Designing a minibinder against the Phifelvirus FL3 terminase small subunit

The target is the terminase small subunit from Phifelvirus FL3, possibly just one domain of it. The site is a mostly helical surface with adjoining loops, which the 77-residue starting minibinder contacted mainly through its first two helices.

Target sequence: MAEIISDGEMATSYSRFAFGDKVLIESTNSQISNIKQVHQTKNENLIKYNDFAQRVMYSSNKLLLYFTDEEKYSRLINLINQLQVSLVEISDYSRINIEPFKEKEYYENIVQTEHELSEKISNILVDLRKETTVYLQGKWKIIDSVK

Starting binder: MDKKDDLILAALSILKRNLEDYLKDKDKNTSDKEYKRQFKQYLIALEDIYENYPNEEVKKKAEELIKEFREVLKKLE

The predicted pose of the binder on its target:
Amino acid sequence: MAEIISDGEMATSYSRFAFGDKVLIESTNSQISNIKQVHQTKNENLIKYNDFAQRVMYSSNKLLLYFTDEEKYSRLINLINQLQVSLVEISDYSRINIEPFKEKEYYENIVQTEHELSEKISNILVDLRKETTVYLQGKWKIIDSVK
Amino acid sequence: MDKKDDLILAALSILKRNLEDYLKDKDKNTSDKEYKRQFKQYLIALEDIYENYPNEEVKKKAEELIKEFREVLKKLE
């Protein structure tokens, strides 16, 4: 679980970096002095995002194989499923085409959507940390009660 | 006249949000080295935006962000 949370936090950070790079490229129409470097950094950030996101997918799929009692572990299973879906959503969002010369609301919606996707992942990771703690404490209580 | 002023303003707000995320979540696994590299790149771009874009709102917001990024980069040294 700790690796899933850590890798998820890394993926979120690199996704935010890559999105910043994307909007700099598109907004400035290549009229900034470091445009070549921004393109290179965007590509590096996307590679790192994909690496950490794939690590989350792999580790979480392995973990789900151990949860045979869906009712007992329903909250953890639900959070893991939400994490997987949200990582796909933010990956899909990173590929959108940003149209030039649109109304202000169009761009405000793009900014807000990226923020909401990133915050959603961050909140899922916080909840995963809390639920893992509750589960481990419950497991120890069961062991103690079997004296 | 089809300026990209609203798109540039959106870019500036995303850069500001990335700065705010750093300040809130300094204990994330992403290292200060990665933030330092990313923010130095943002600072160069912000300075070019300030110099090259005549819109006063764009210039004002870029100037504010330049000051904030310079301050954070000082602390990352």

All structures and outcomes here are model predictions, and none was checked at the bench. In each round, a script mutated the best design so far, and the variant was compared with that design. Mutations always refer to the binder.

Round 1. A45M was predicted to destabilize the complex and was dropped. In the binder's second helix, A45 sat against target L24 and I32. Methionine kept L24 but traded I32 for V38, while binder Q41 lost its hydrogen bonds to target N34 and T41. The longer side chain probably needed more room than this spot offered, disturbing the neighboring turn of helix.

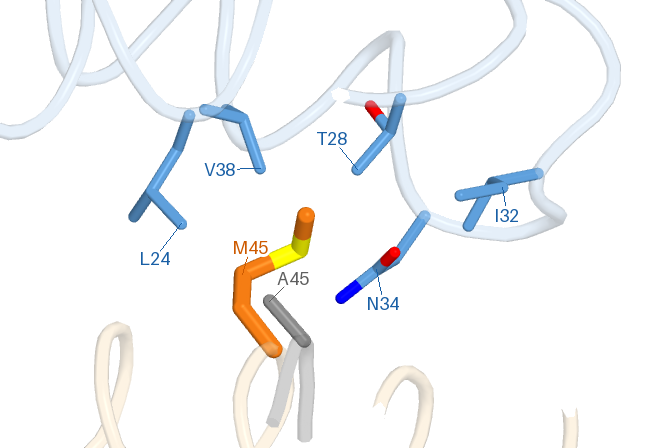
A45M near target L24, I32 and V38, with the old side chain in gray, the new one in orange and target residues in blue. In every panel, a dashed line is a polar contact in that particular model; the text follows the consensus of the predictions, so the two can differ.

Round 2. L15I + Q41V left predicted binding about the same, so the starting design stayed. In the first helix, isoleucine preserved the contact L15 had made with target L24. In the second, valine gave up the glutamine's hydrogen bonds to target D21 and T41, rested against Q37 and V38, and kept the backbone hydrogen bond to N34. Those side-chain hydrogen bonds appeared dispensable, at least in this combination.

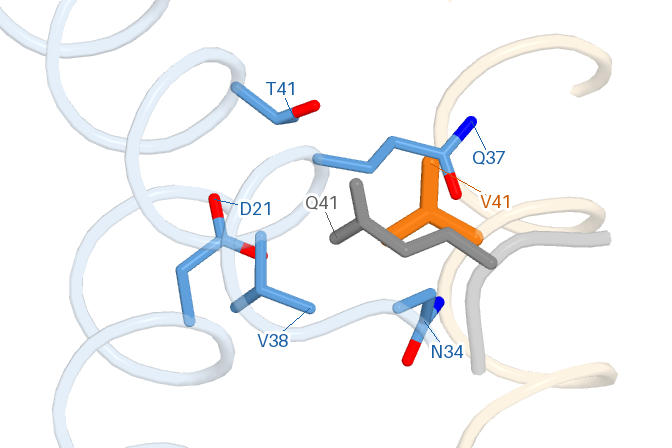
Q41V with target D21, N34, Q37, V38 and T41.

Round 3. D21H was expected to be a stronger binder and became the best design so far. The first-helix aspartate had formed a salt bridge with target R16, but it also lay close to the negatively charged target E119. Histidine stayed against R16 with neither the salt bridge nor the repulsion. Binder S13, I14 and Y42 also picked up contacts with target V111, E114 and G20, respectively. A reasonable inference is that an acid beside E119 cost more than its salt bridge returned.

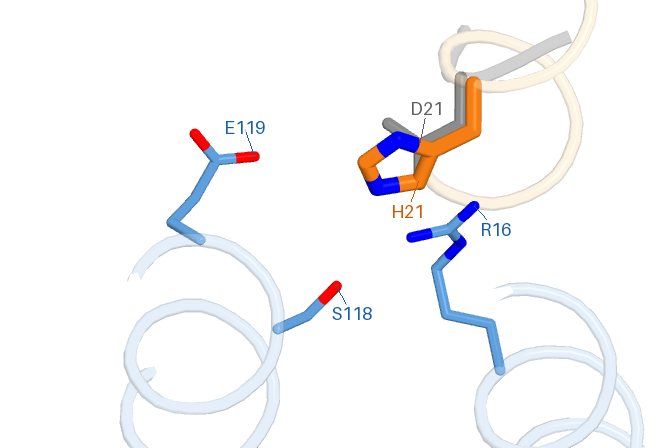
D21H with target R16, S118 and E119.

Round 4. D6Y + Y42W was predicted to stabilize the complex further, and both mutations were carried forward alongside H21. Early in the first helix, tyrosine lay against target K104 and Y107, as the aspartate had, but offered them a broad aromatic face. In the second helix, Y42 had touched target G20 and L24 and hydrogen-bonded to the F17 backbone. Tryptophan instead nestled against F17 and G20 and hydrogen-bonded to target D21. An indole suits such a spot, since it can cover the surface a glycine leaves open while donating a hydrogen bond to an acid. Neither mutation was tried alone, so the credit cannot be divided.

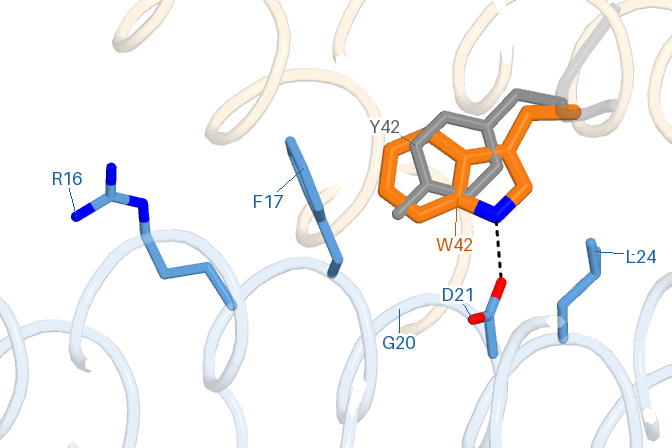
Y42W with target F17, G20, D21 and L24.

Round 5. With K24R + N29Y, predicted stability hardly moved, and the pair was not kept. Binder K24 had only grazed target E119, whereas arginine formed a salt bridge with it. In the loop between the binder's helices, tyrosine turned a glancing approach to target S6, E9 and M10 into real contact. These additions at the rim may have been too exposed to water to count for much.

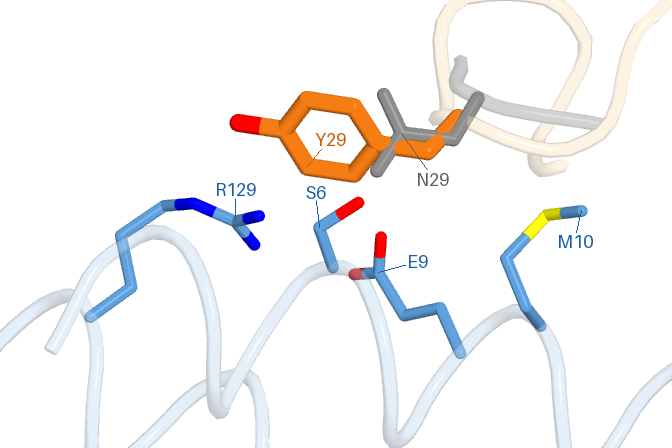
N29Y with target S6, E9 and M10.

Round 6. I44V + A45S was expected to bind about as well as the best design so far and was set aside. Valine maintained the second helix's contact with target N34. Serine kept L24, lost I32 and added a hydrogen bond to N34. Unlike methionine, serine is close to alanine in size, which may explain why it was tolerated.

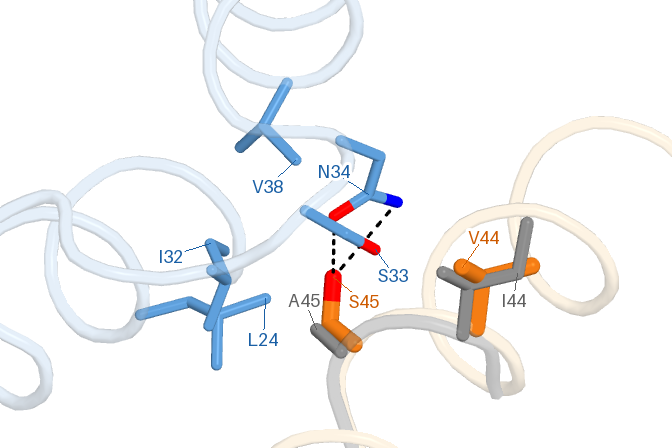
I44V + A45S with target L24, I32 and N34.

Round 7. I8P made no appreciable difference to predicted stability and was not adopted. Isoleucine had rested on target S27, and proline touched both S27 and T28. Proline usually strains a helix because it lacks a backbone NH. Its place fairly early in the first helix may have softened that cost, but the contacts do not settle the matter.

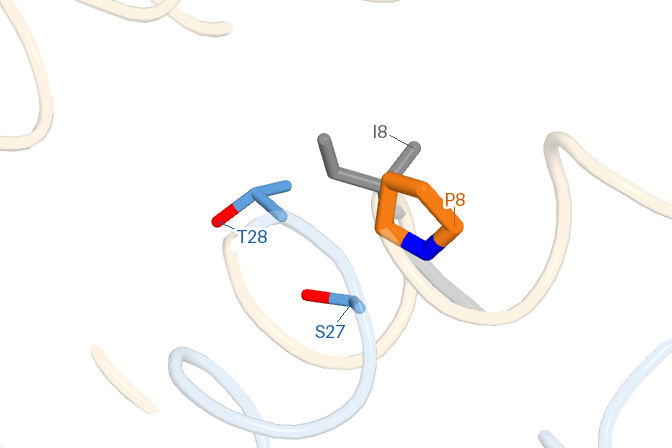
I8P with target S27 and T28.

Round 8. D48N was predicted to be roughly neutral, so the aspartate stayed. From the second helix, D48 touched target I32 and hydrogen-bonded to both the side chain and backbone of S33. Asparagine retained only the I32 contact. Bonds to this target loop apparently added little, perhaps because water could satisfy the same groups.

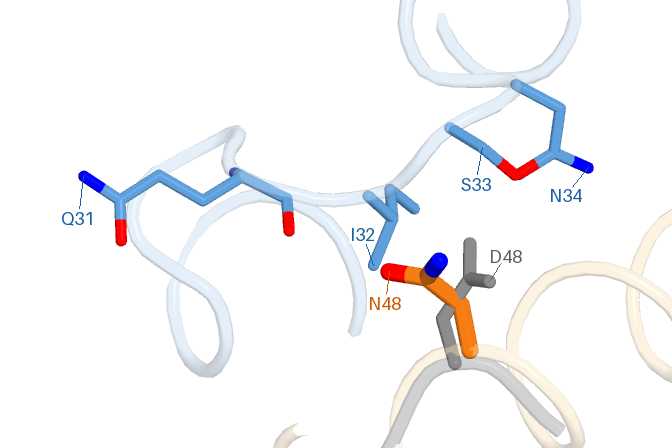
D48N with target I32, S33 and N34.

Round 9. L7M gave neither a stronger nor a weaker predicted binder and was left behind. Both side chains reached from the first helix to target E26, S27, I98 and Y107. Methionine is flexible and similar to leucine in size and hydrophobicity, so it plausibly filled the same space equally well.

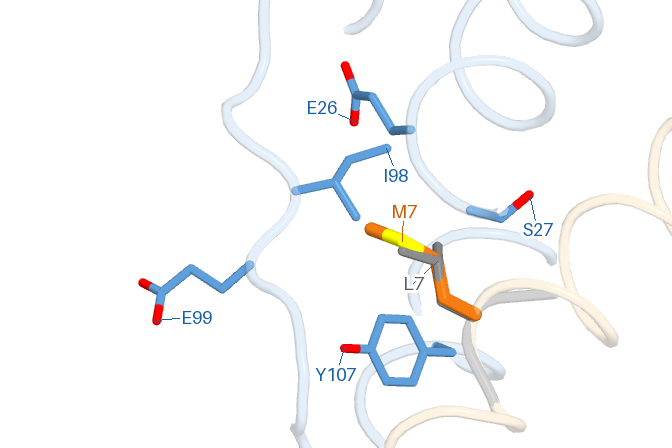
L7M with target E26, S27, I98 and Y107.

Round 10. For I14A + R17N, the predicted stability was essentially unchanged, and neither mutation was retained. In the first helix, I14 had covered a hydrophobic patch of target F19, V23 and V111, of which alanine reached only F19. Asparagine kept the arginine's contact with target H115 but lost its hydrogen bond to the V111 backbone. New contacts may have compensated: binder Y6 met target E103, binder A10 met Y107, and binder H21 hydrogen-bonded to E119.

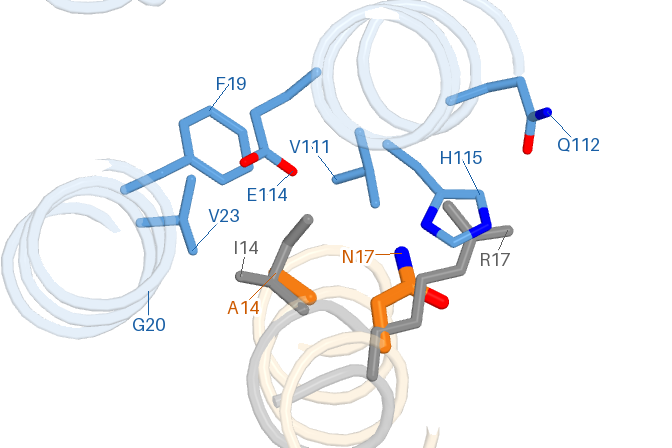
I14A + R17N with target F19, V23, V111 and H115.

Round 11. I14A alone was also expected to bind much as before and was not kept. Alanine again lost target V23 and V111, while binder A10 gained target Y107 and binder R17 hydrogen-bonded to Q112. Removing hydrophobic bulk from an interface normally hurts. Here the helix may have settled slightly to make up for it, and the result shows that the tolerance did not depend on R17N.

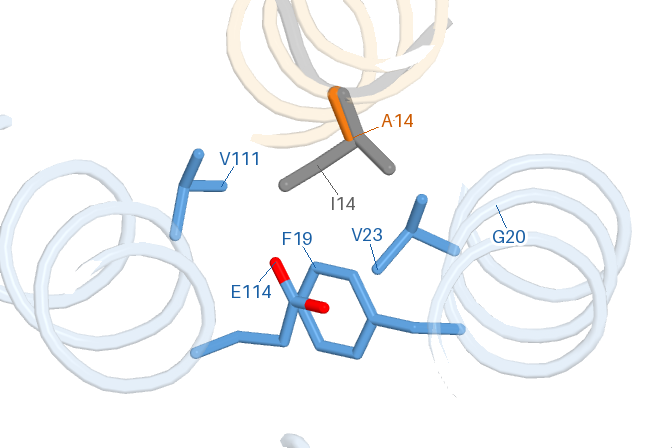
I14A with target F19, V23 and V111.

Round 12. A10L + A11W was predicted to destabilize the complex severely and was discarded. In the first helix, A10 had only skirted target Y107 and V111, while A11 sat directly against V23. The variant could not be placed reliably on the target, so its contacts are unknown. The likeliest explanation is that the added bulk kept the helix from lying close to the surface, though either mutation or both could be responsible.

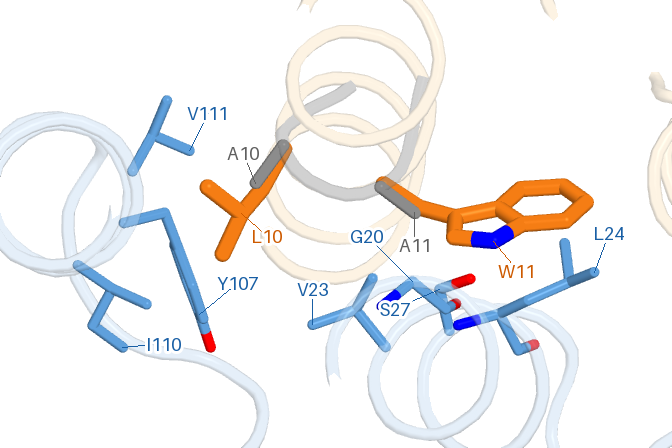
A10L + A11W laid onto the earlier design's pose, with target V23, L24, Y107 and V111.

Round 13. E34D had little predicted effect on the complex and was passed over. Near the start of the second helix, glutamate touched target Y14 and formed a salt bridge with K48. The shorter aspartate lost the salt bridge but stayed against Y14 and hydrogen-bonded to it. One polar interaction seems to have stood in for another.

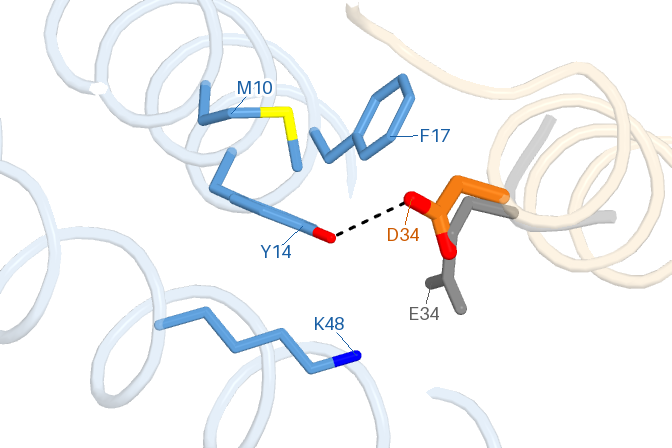
E34D with target Y14 and K48.

Round 14. A45S on its own was expected to match the best design so far, which stayed in place. As in round 6, serine held on to target L24 and exchanged the I32 contact for a hydrogen bond to N34. A small polar group thus appeared to fit here without help from I44V.

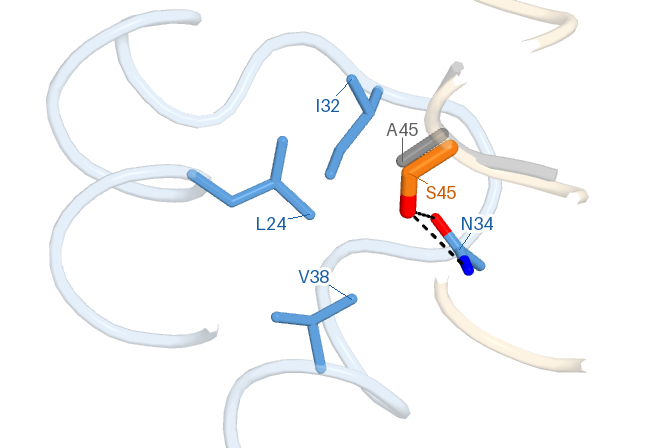
A45S with target L24, I32 and N34.

Round 15. Y35F + A45R was expected to be a much weaker binder and was rejected. Phenylalanine preserved the tyrosine's contact with target F17. Arginine looked productive, forming a salt bridge with target D21, hydrogen-bonding to T41 and touching L24 and V38. However, the I32 contact disappeared, binder Q38 lost its hydrogen bond to target D21, and binder Q41 lost its backbone bond to N34. Y35F was never tested separately, but the resemblance to round 1 points to crowding at position 45 as the likelier cause.

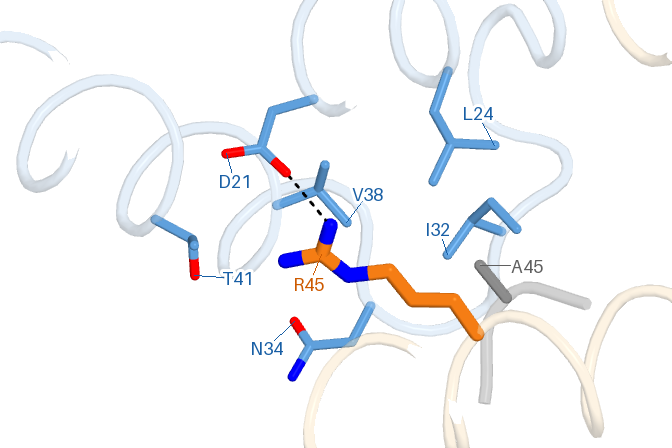
A45R with target D21, L24, I32, V38 and T41.

Round 16. R17N + A45S left the complex about as stable in the prediction and was not taken forward. Asparagine hydrogen-bonded to target E114 in place of the arginine's contacts with V111 and H115. Serine again touched L24 and bonded to N34. Together with round 10, this suggested that position 17 did not need a long, positive side chain.

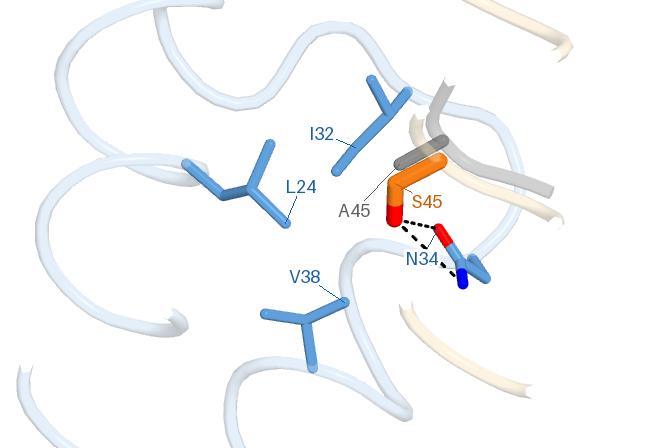
A45S with target L24, I32, N34 and V38.

Round 17. I8T was predicted neither to stabilize nor to destabilize the complex, and isoleucine remained. The smaller, more polar threonine scarcely reached target S27, and neighboring binder L7 lost target I98. Neither loss registered, which suggests that position 8 carried little of the interface.

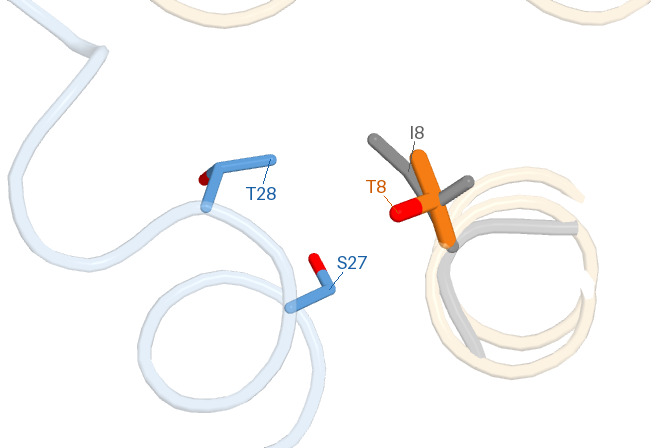
I8T with target S27 and T28.

Round 18. Q41V alone brought no clear change in expected binding and was not kept. Glutamine had hydrogen-bonded to target T41 and the Q37 backbone. Valine replaced those bonds with nonpolar contact against Q37, V38 and T41, and the backbone bond to N34 survived. As in round 2, snug contact seemed an even trade for the side-chain hydrogen bonds.

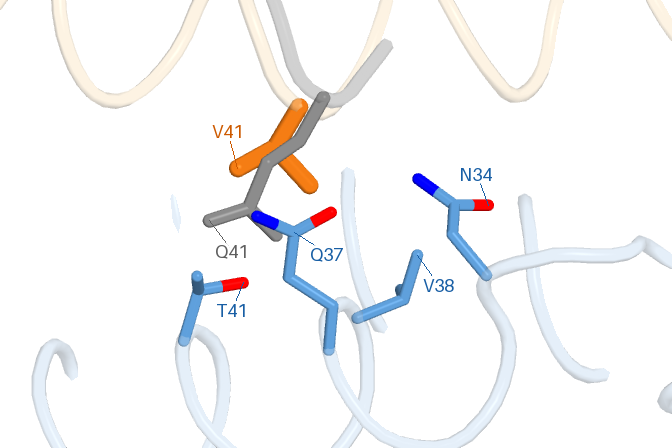
Q41V with target N34, Q37, V38 and T41.

Round 19. I8A was expected to be a comparable binder and was not adopted. Like threonine, alanine made only marginal contact with target S27, and binder L7 again lost I98. With proline, threonine and alanine all tolerated, the isoleucine's bulk appeared unnecessary.

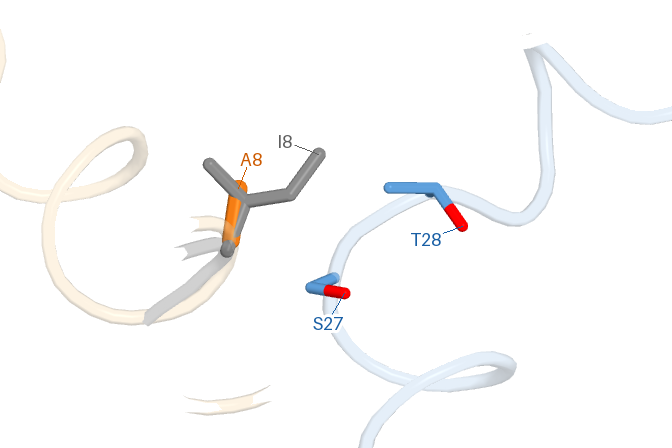
I8A with target S27 and T28.

The best design overall was the one from round 4, carrying D6Y + D21H + Y42W. It was expected to be a much stronger binder than the starting design, and its interface was modelled with confidence.

Final binder: MDKKDYLILAALSILKRNLEHYLKDKDKNTSDKEYKRQFKQWLIALEDIYENYPNEEVKKKAEELIKEFREVLKKLE

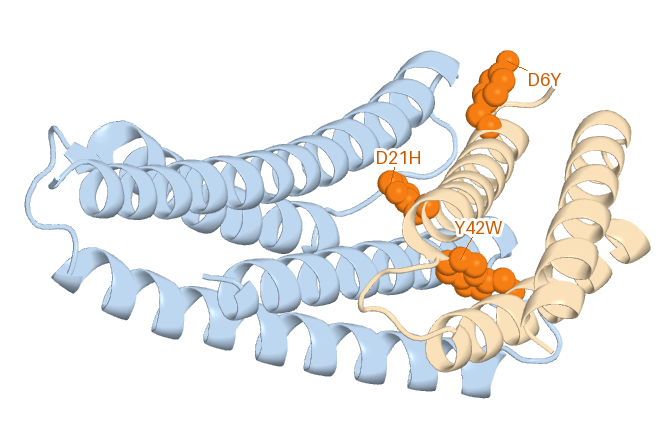
The final complex, with the target in pale blue, the binder in pale orange and side chains that differ from the start as orange spheres.

The predictions favor two helices lying close against the target. On the first, binder L7, A11, I14 and L15 followed a strip that includes target F19, G20, V23, S27 and Y107. On the second, Y35, Q38 and W42 gathered around target F17 and D21, while A45 faced L24 and I32. At binder position 21, between target R16 and E119, histidine was preferred to an acid. Aromatics at positions 6 and 42 were favored as a pair, with tyrosine against target K104 and Y107, and tryptophan over G20, bonded to target D21.

The main thing the predictions argue against is bulk where the helices approach the target most closely. They favor alanine or serine at position 45 over long side chains, and they disfavor enlarging A10 and A11 together. Positions 7, 8, 14, 17, 34, 41, 44 and 48 tolerated the substitutions tried, and extra contacts from positions 24 and 29 brought no predicted gain. On this surface, a close fit appeared to matter more than adding salt bridges or hydrogen bonds.